# Side-chain changes in a nanobody directed at Q9YBD5

The site on the target protein, UniProt Q9YBD5, posed a mixed chemical problem. Acidic and basic side chains, which are costly to strip of water without a polar partner, lay among prolines and leucines that offered nonpolar surface. The binder, a nanobody (VHH), had to accommodate both. All structures and outcomes described here were computed predictions, and none was measured in a laboratory.

Target sequence: MEGEGLLVRKIRSGVVIDHIPPGRAFTMLKALGLLPPRGYRWRIAVVINAESSKLGRKDILKIEGYKPRQRDLEVLGIIAPGATFNVIEDYKVVEKVKLKLPEESQGVLRCPNPTCITRKEREKAVSKMVLVSQDPPAYRCVYCGTTVMGDEIHDLISP

Starting nanobody: EVQLVESGGGVVQPGGSLRLSCAASGFTFSEYAMSWVRQAPGKGPEWVSSIYSSGGRTLYADSVKGRFTISRDNSKNTLYLQMNSLRPEDTALYYCAKDFYSWEGFDYSSQGTLVTVSS

Modelled complex:
């Protein structure tokens, strides 16, 4: 049974990310560039380890006043495929998206290999990582072949 | 405010060993990969080693493979570099850096720790 509306008050506008696998809420905040030392200005509620009828346990993020960017769905889909991304306006859900692993990532996942051509800022080669496994998630760099899987993929996201 | 404080440097003879530490604060250490970078006198920064946020995988520059070991303790917010079989060419100012990428900039937030290998 979901904890319907009881854990955190409704927000007037912003985003609510529900059904986050437990333990990933802060990884999501990092990926959005919203961790406190970096000049964040949004009111943020984080629920850790709530009950979930869908997952058993879940994390929830509510970010008041946040206007979602086009890349947010890709970034958050890498961290929590299957989670629900809700856009809230006037206390109502106006858009609902199920997050998914993107088949390709250009510019969001950066190759960790320091000798890769994409690591040279003066070069025009933008990182391109392609999905090679859904479960466990795995991505491979198209330029140098470096493959990263599981939770390590999260270390490759640039805010 | 992100702070990285390196320690453990010193003067050592060739073939000797040192263990460097990097104390991290002002960010969620366990969410980030970490790197060691060094800068020899008159040279640009050189990547040495990196470790994923979980501590499960490590990466090494060819020049240090087999001699240096990177590790981390997420419960203590501390990154380590065990340096064995030190050579004169390892002489440098050593820095830790957050993630795989940020070390390439000029403006590090720390003073580093000096390692001098001389006979």
């Amino acid at each position: 049974m979901e904890g319907e509306g009881l854990l955190v008050r409704k927000i007037r506008s912003g985003v609510v990310i529900d059904h986050i696998p437990p333990g990933r809420a802060f990884t999501m905040l990092k990926a959005l560039g919203l961790l406190p030392p970096r000049g964040y200005r949004w009111r943020i509620a984080v629920v850790i380890n709530a009950e979930s009828s869908k997952l058993g346990r879940k994390d929830i993020l509510k970010i008041e006043g946040y206007k979602p960017r086009q890349r947010d769905l890709e970034v958050l889909g890498i961290i929590a495929p299957g989670a629900t991304f809700n856009v809230i306006e006037d206390y109502k859900v106006v858009e609902k998206v199920k997050l998914k692993l993107p088949e390709e990532s250009q510019g969001v996942l950066r190759c960790p290999n320091p000798t890769c051509i994409t690591r040279k800022e003066r070069e025009k080669a933008v990182s391109k990582m392609v999905l090679v496994s859904q479960d466990p998630p795995a991505y491979r760099c198209v330029y140098c072949g470096t493959t990263v899987m599981g939770d390590e993929i999260h270390d490759l996201i640039s805010p | 405010e992100v702070q990285l404080v390196e320690s453990g440097g010193g003067v050592v003879q060739p073939g000797g060993s040192l263990r460097l530490s990097c104390a991290a604060s002002g960010f969620t250490f366990s969410e980030y990969a970490m790197s060691w970078v060094r800068q020899a006198p008159g040279k640009g920064p050189e990547w040495v080693s990196s470790i994923y946020s979980s501590g499960g995988r490590t990466l090494y520059a060819d020049s240090v493979k087999g001699r240096f070991t990177i590790s981390r303790d997420n419960s203590k917010n501390t990154l380590y570099l065990q340096m064995n079989s030190l050579r004169p060419e390892d002489t440098a100012l050593y820095y830790c850096a957050k993630d795989f990428y940020s070390w390439e900039g000029f403006d590090y937030s720390s003073q580093g720790t000096l390692v001098t290998v001389s006979s």

Residues were numbered sequentially along each chain, not by an antibody scheme. In the starting model, binder E31 and Y32 lay against target T27 and K30, while binder A33, Y52, S53 and R57 met the target's acidic E152 and D155. Binder W47 rested on target P114, and binder F100, Y101 and E104 together engaged target R110, P112, R119 and L156. Each mutant was built on and compared with the best design so far, called the template.

## T28I/S102A/G105K

Binder T28 grazed target L35, whereas S102 and G105 had no persistent contact with the target. In the T28I/S102A/G105K variant, predicted recognition of the target was about equal to that of the template.

I28 packed against target L35, and binder Y101 gained contact with target L156. The added nonpolar contact was perhaps too small to matter, or was offset by the other changes. The starting design remained the template.

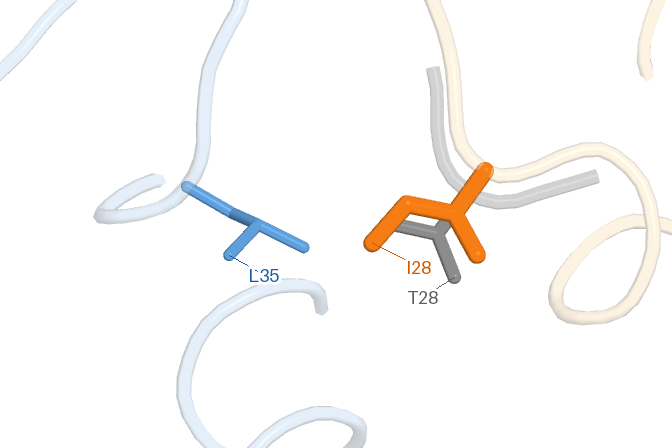
T28I is shown beside target L35, with the old side chain in gray, the new one in orange and the target residue in blue. The close-ups each come from a single predicted structure, whose polar contacts are dashed; the text counts only contacts that most of the models share.

## S102P/G105H

Proline and histidine replaced S102 and G105, two residues of the binder's third hypervariable loop that lacked stable target partners. Carrying S102P/G105H, the binder was predicted to bind worse than the template.

Neither new residue engaged the target, but the binder shifted position. Its Y101 lost both packing and a hydrogen bond to target R110, and its E104 lost the salt bridge to target R119, although binder D99 now paired with R110. Adding proline and removing glycine both restrict a backbone, which may have reshaped the loop. The changes were dropped.

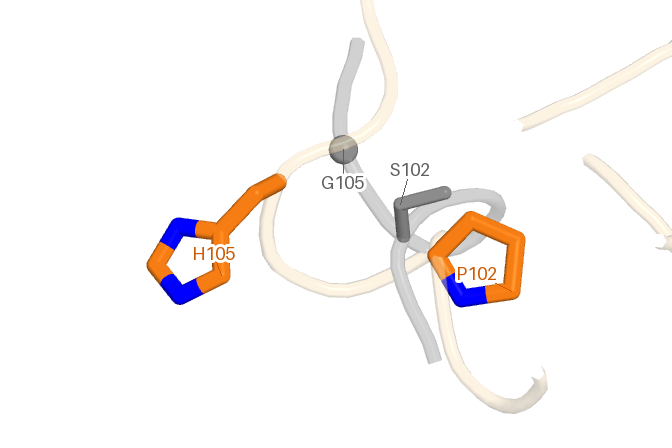
S102P/G105H is shown, with no target residue near enough to be drawn.

## E31V/R57M

Binder E31 packed against and hydrogen-bonded to target T27, and made a backbone hydrogen bond to target K30. Binder R57 lay against target E152 in a salt bridge. E31V/R57M likely made the nanobody a far looser binder than the template.

The mutant could not be placed reliably on the target. Valine and methionine cannot reproduce the polar bonds of charged side chains, a plausible cause, though the loss could not be assigned to either change alone. The template was kept.

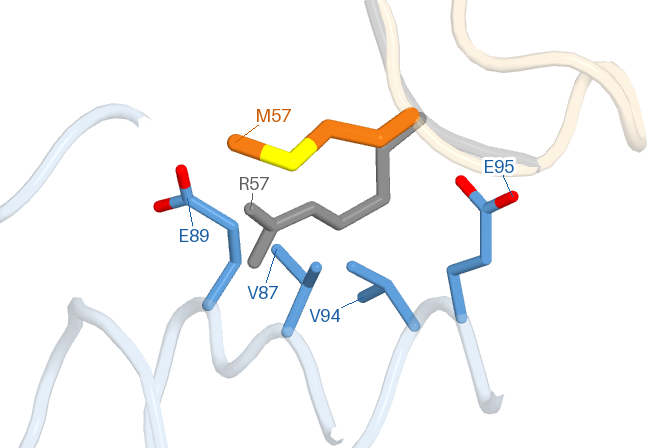
R57M is shown with the old binder superposed on the new pose, alongside target V87, E89, V94 and E95.

## S102D/G105K/D107S/Y108R

None of the four binder residues replaced here touched the target consistently. In the S102D/G105K/D107S/Y108R variant, predicted recognition was slightly improved over the template.

The new residues also formed no lasting contacts, so the interface did not explain the small gain. An effect on loop shape or charge distribution was possible. This mutant became the template.

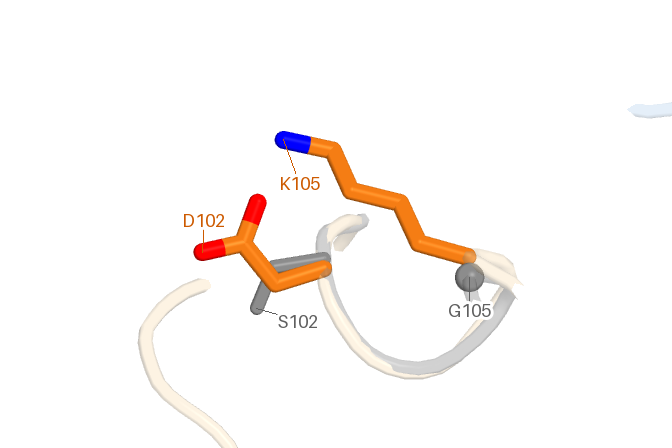
S102D and G105K are shown, with no target residue within drawing range.

## T28I/D102K/K105H

Binder T28 still only brushed target L35, and the recently introduced D102 and K105 had no regular partners. Carrying T28I/D102K/K105H, the binder was expected to bind much like the template.

I28 again settled against target L35. A backbone hydrogen bond to target R119 passed from binder F100 to Y101, which lost its bond to the backbone of target R110, and binder Y52 left target V148. Gains and losses may have cancelled, and the template was unchanged.

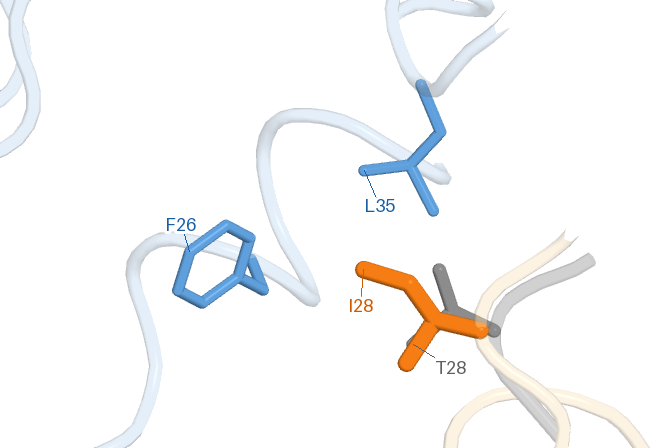
T28I is shown with target F26 and L35.

## R57H/F100L

Binder R57 formed the salt bridge with target E152. Binder F100 packed against target P112, D155 and L156 and made a backbone hydrogen bond to target R119. Relative to the template, R57H/F100L was predicted to give a far looser binder.

No dependable binding arrangement emerged. Histidine is shorter than arginine and mostly neutral, and leucine lacks the broad face of phenylalanine, so either could have been responsible. Replacing R57 had now twice accompanied a large loss, but never as the sole change. Neither change was kept.

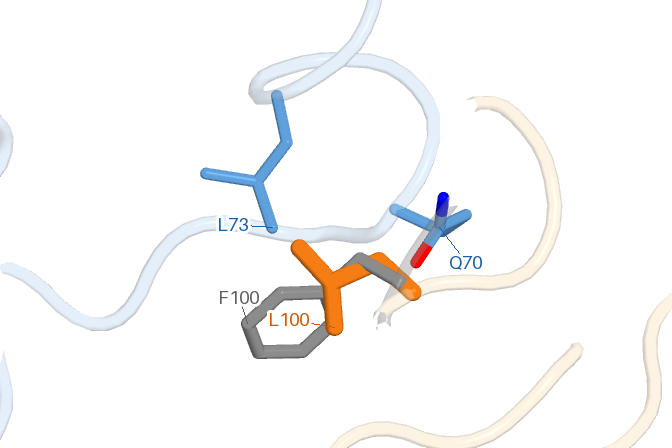
F100L is shown with the old binder overlaid on the new pose, together with target Q70 and L73.

## Y52M/S53H

Binder Y52 lay across target V148, E152 and D155, and binder S53 made both backbone and side-chain hydrogen bonds to D155. In the Y52M/S53H variant, modelled recognition was far poorer than in the template.

The position of the mutant on the target was uncertain. A small hydroxyl can approach a carboxylate closely where an imidazole may not fit, and flexible methionine may have been a poor substitute for the tyrosine ring. The two effects were not separated, and the template stood.

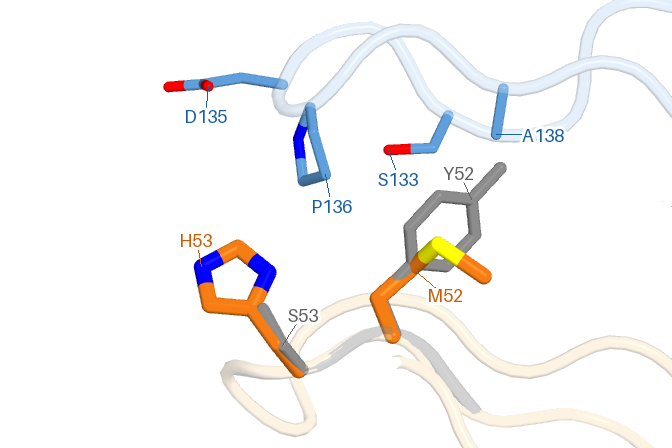
Y52M/S53H is shown with the old binder laid onto the new pose, alongside target S133, D135, P136 and A138.

## T28W/Y32H/D102S

In the template, T28 made marginal contact with target L35, Y32 rested on target K30, and D102 had no stable partner. Carrying T28W/Y32H/D102S, the binder was predicted to bind about as well as the template.

W28 covered target F26 and L35, and H32 stayed against target K30. Binder Y101, however, lost its hydrogen bond to the backbone of target R110 and its packing against target R119, possibly offsetting the new contact. The mutant was not carried forward.

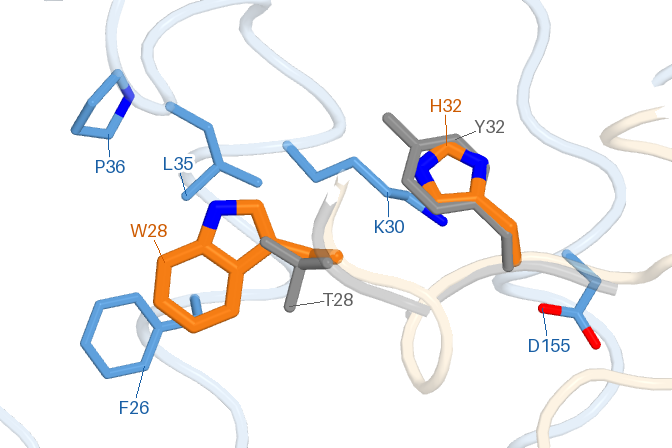
Y32H and T28W are shown with target F26, K30, L35, P36 and D155.

## T28W/D102S

This mutant replaced binder T28, at the edge of target L35, and the noncontacting D102, while retaining Y32. T28W/D102S likely made the nanobody a tighter binder than the template.

W28 packed against target F26 and L35 with no losses elsewhere, and S102 remained unengaged. The large indole on this nonpolar patch was the likelier source of the gain, although D102S could have contributed. The preceding mutant differed only by Y32H, which suggested that tyrosine suited position 32 better than histidine. T28W/D102S entered the template, restoring the original serine at 102.

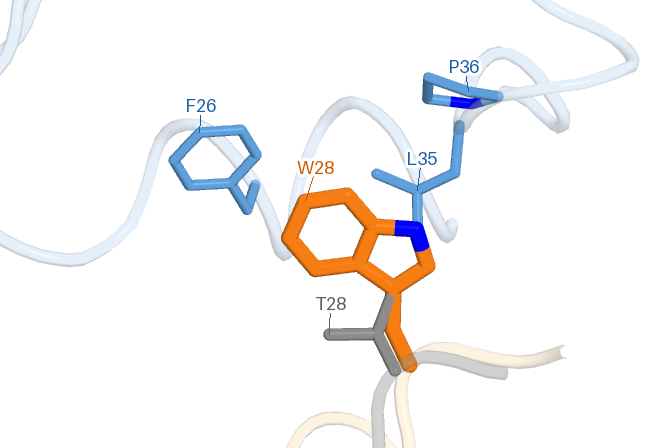
T28W is shown with target F26, L35 and P36.

## L59M

Binder L59, which rested against target P112, was changed alone. In the L59M variant, computed recognition of the target was improved over the template.

M59 touched the same proline, so no new partner accounted for the gain. The unbranched, flexible methionine may have fitted the ring more closely than leucine did. This mutant became the template.

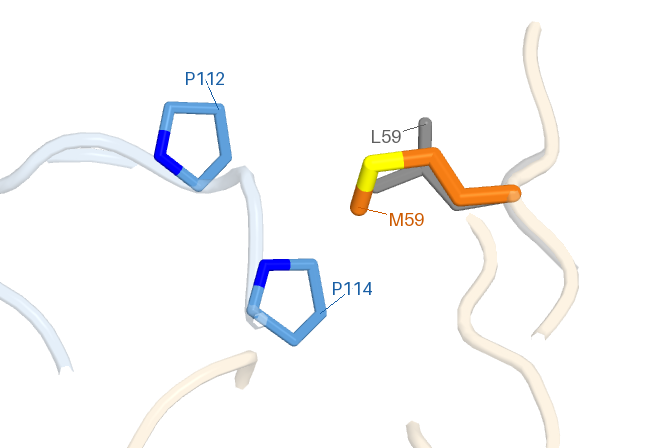
L59M is shown with target P112 and P114.

## W28Y/M59L

Binder W28 now spanned target F26, L35 and P36, and binder M59 lay on target P112. Carrying W28Y/M59L, the binder was expected to bind worse than the template.

Y28 kept all three partners and binder E31 gained contact with target F26, but L59 only skimmed P112. Undoing L59M could have sufficed for the loss, so the merit of tyrosine at 28 remained unresolved. The template was retained.

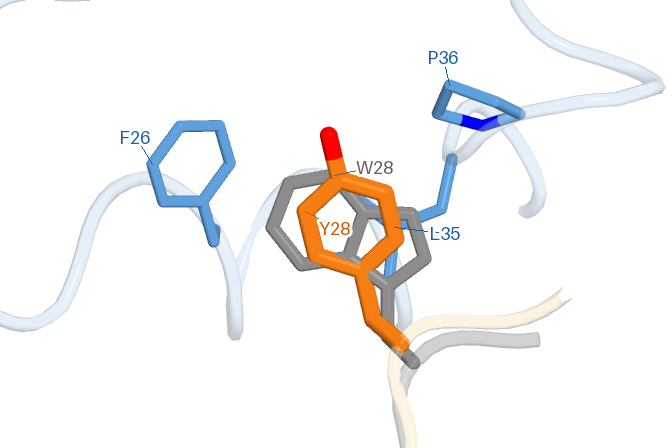
W28Y is shown with target F26, L35 and P36.

## M59L/W103Q

Binder M59 packed against target P112, while binder W103 lightly touched target R119. M59L/W103Q likely produced a looser binder than the template.

L59 stayed on P112, and Q103 grazed target E121. Binder D99 gained a salt bridge to target R110, and binder E104 packed against E121. However, binder F100 and Y101 lost their hydrogen bonds to target R119 and R110, respectively, and binder Y52 left target V148. Loop rearrangement may have added to the cost of removing methionine. Both changes were discarded.

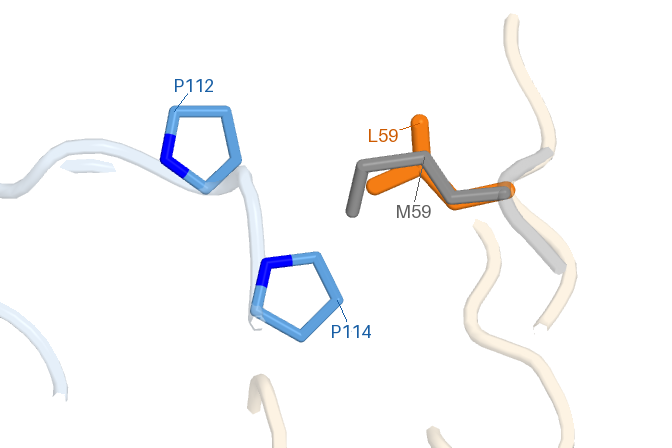
M59L is shown with target P112 and P114.

## A33G/M59L/K105H

Binder A33 sat against target D155, binder M59 lay on target P112, and K105 had no consistent contact. In the A33G/M59L/K105H variant, predicted recognition was poorer than in the template.

G33, L59 and H105 made only glancing contacts with target D155, P112 and E121, respectively. Binder E31 reached target F26, but binder Y52 lost target V148 and binder F100 lost D155. Thinner packing around D155 and P112 was a plausible cause, though the shares of the three changes were unknown. The template stayed as it was.

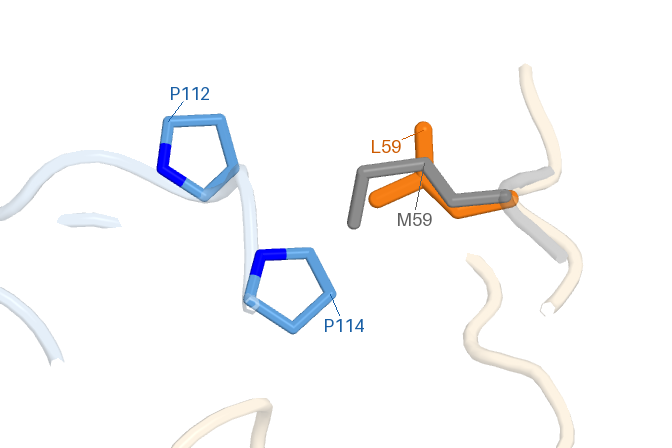
M59L is shown beside target P112 and P114.

## M59L/W103Y/K105H

In the template, M59 contacted target P112, W103 brushed target R119, and K105 lacked a steady partner. Carrying M59L/W103Y/K105H, the binder was predicted to bind worse than the template.

Y103 packed against target E121 and binder D99 paired with target R110, but L59 scarcely reached P112. Binder Y52 and F100 lost their packing on target V148 and P112, respectively, and binder Y101 lost its hydrogen bond to the R110 backbone. Every mutant containing M59L had fared worse, consistent with a preference for methionine, so the accompanying changes could not be judged separately. None was adopted.

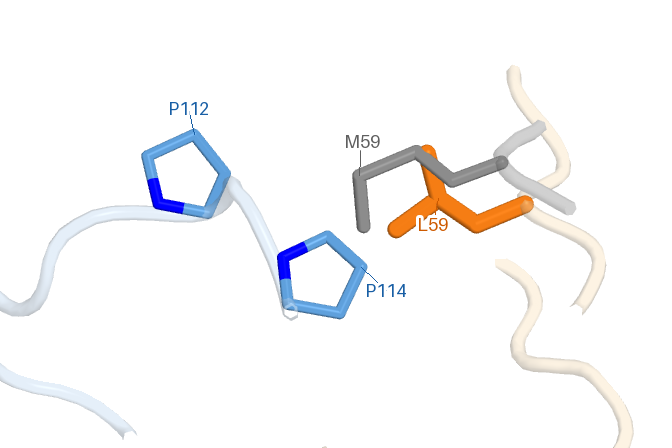
M59L is shown near target P112 and P114.

## The resulting design

The best design was the template established by L59M. It carried T28W/L59M/G105K/D107S/Y108R relative to the starting nanobody and was predicted to bind far better, with a confidently modelled interface.

Final sequence: EVQLVESGGGVVQPGGSLRLSCAASGFWFSEYAMSWVRQAPGKGPEWVSSIYSSGGRTMYADSVKGRFTISRDNSKNTLYLQMNSLRPEDTALYYCAKDFYSWEKFSRSSQGTLVTVSS

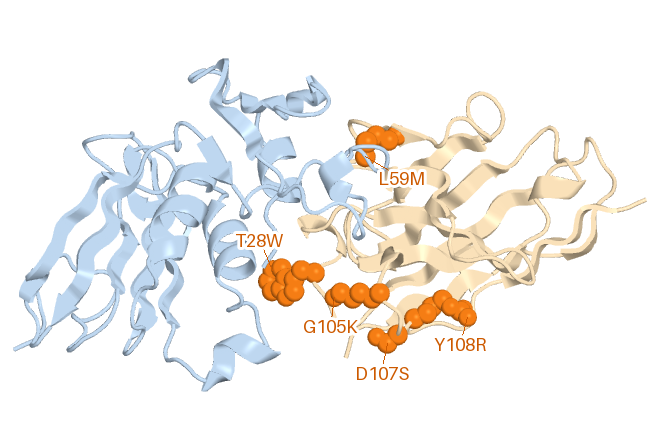
The whole final complex is shown with the target in pale blue, the binder in pale orange and the side chains that differ from the start as orange spheres.

## What the predictions favored

The predictions favored keeping the binder's polar contacts: a long cation at 57 for target E152, a small hydroxyl at 53 for target D155, and glutamate at 31 for target T27. Aromatic binder residues supplied much of the packing, with Y52 on target V148, E152 and D155, F100 on target P112, D155 and L156, and Y101 on target R110, R119 and L156. Support for these positions came from paired changes or, for Y101, from contacts alone.

Around this core, the models preferred methionine to leucine at binder 59, against target P112, and tyrosine to histidine at binder 32, against target K30. They probably also favored a large aromatic at binder 28 for target F26, L35 and P36, since mutants with isoleucine there showed no net gain. Binder K105, S107 and R108 came with only a slight, unexplained benefit.

The combinations most clearly to be avoided were E31V/R57M, R57H/F100L and Y52M/S53H, each of which replaced established contact residues. The predictions also disfavored S102P/G105H, which suggested that loop residues with no target partner of their own could still disturb the contacts of their neighbors.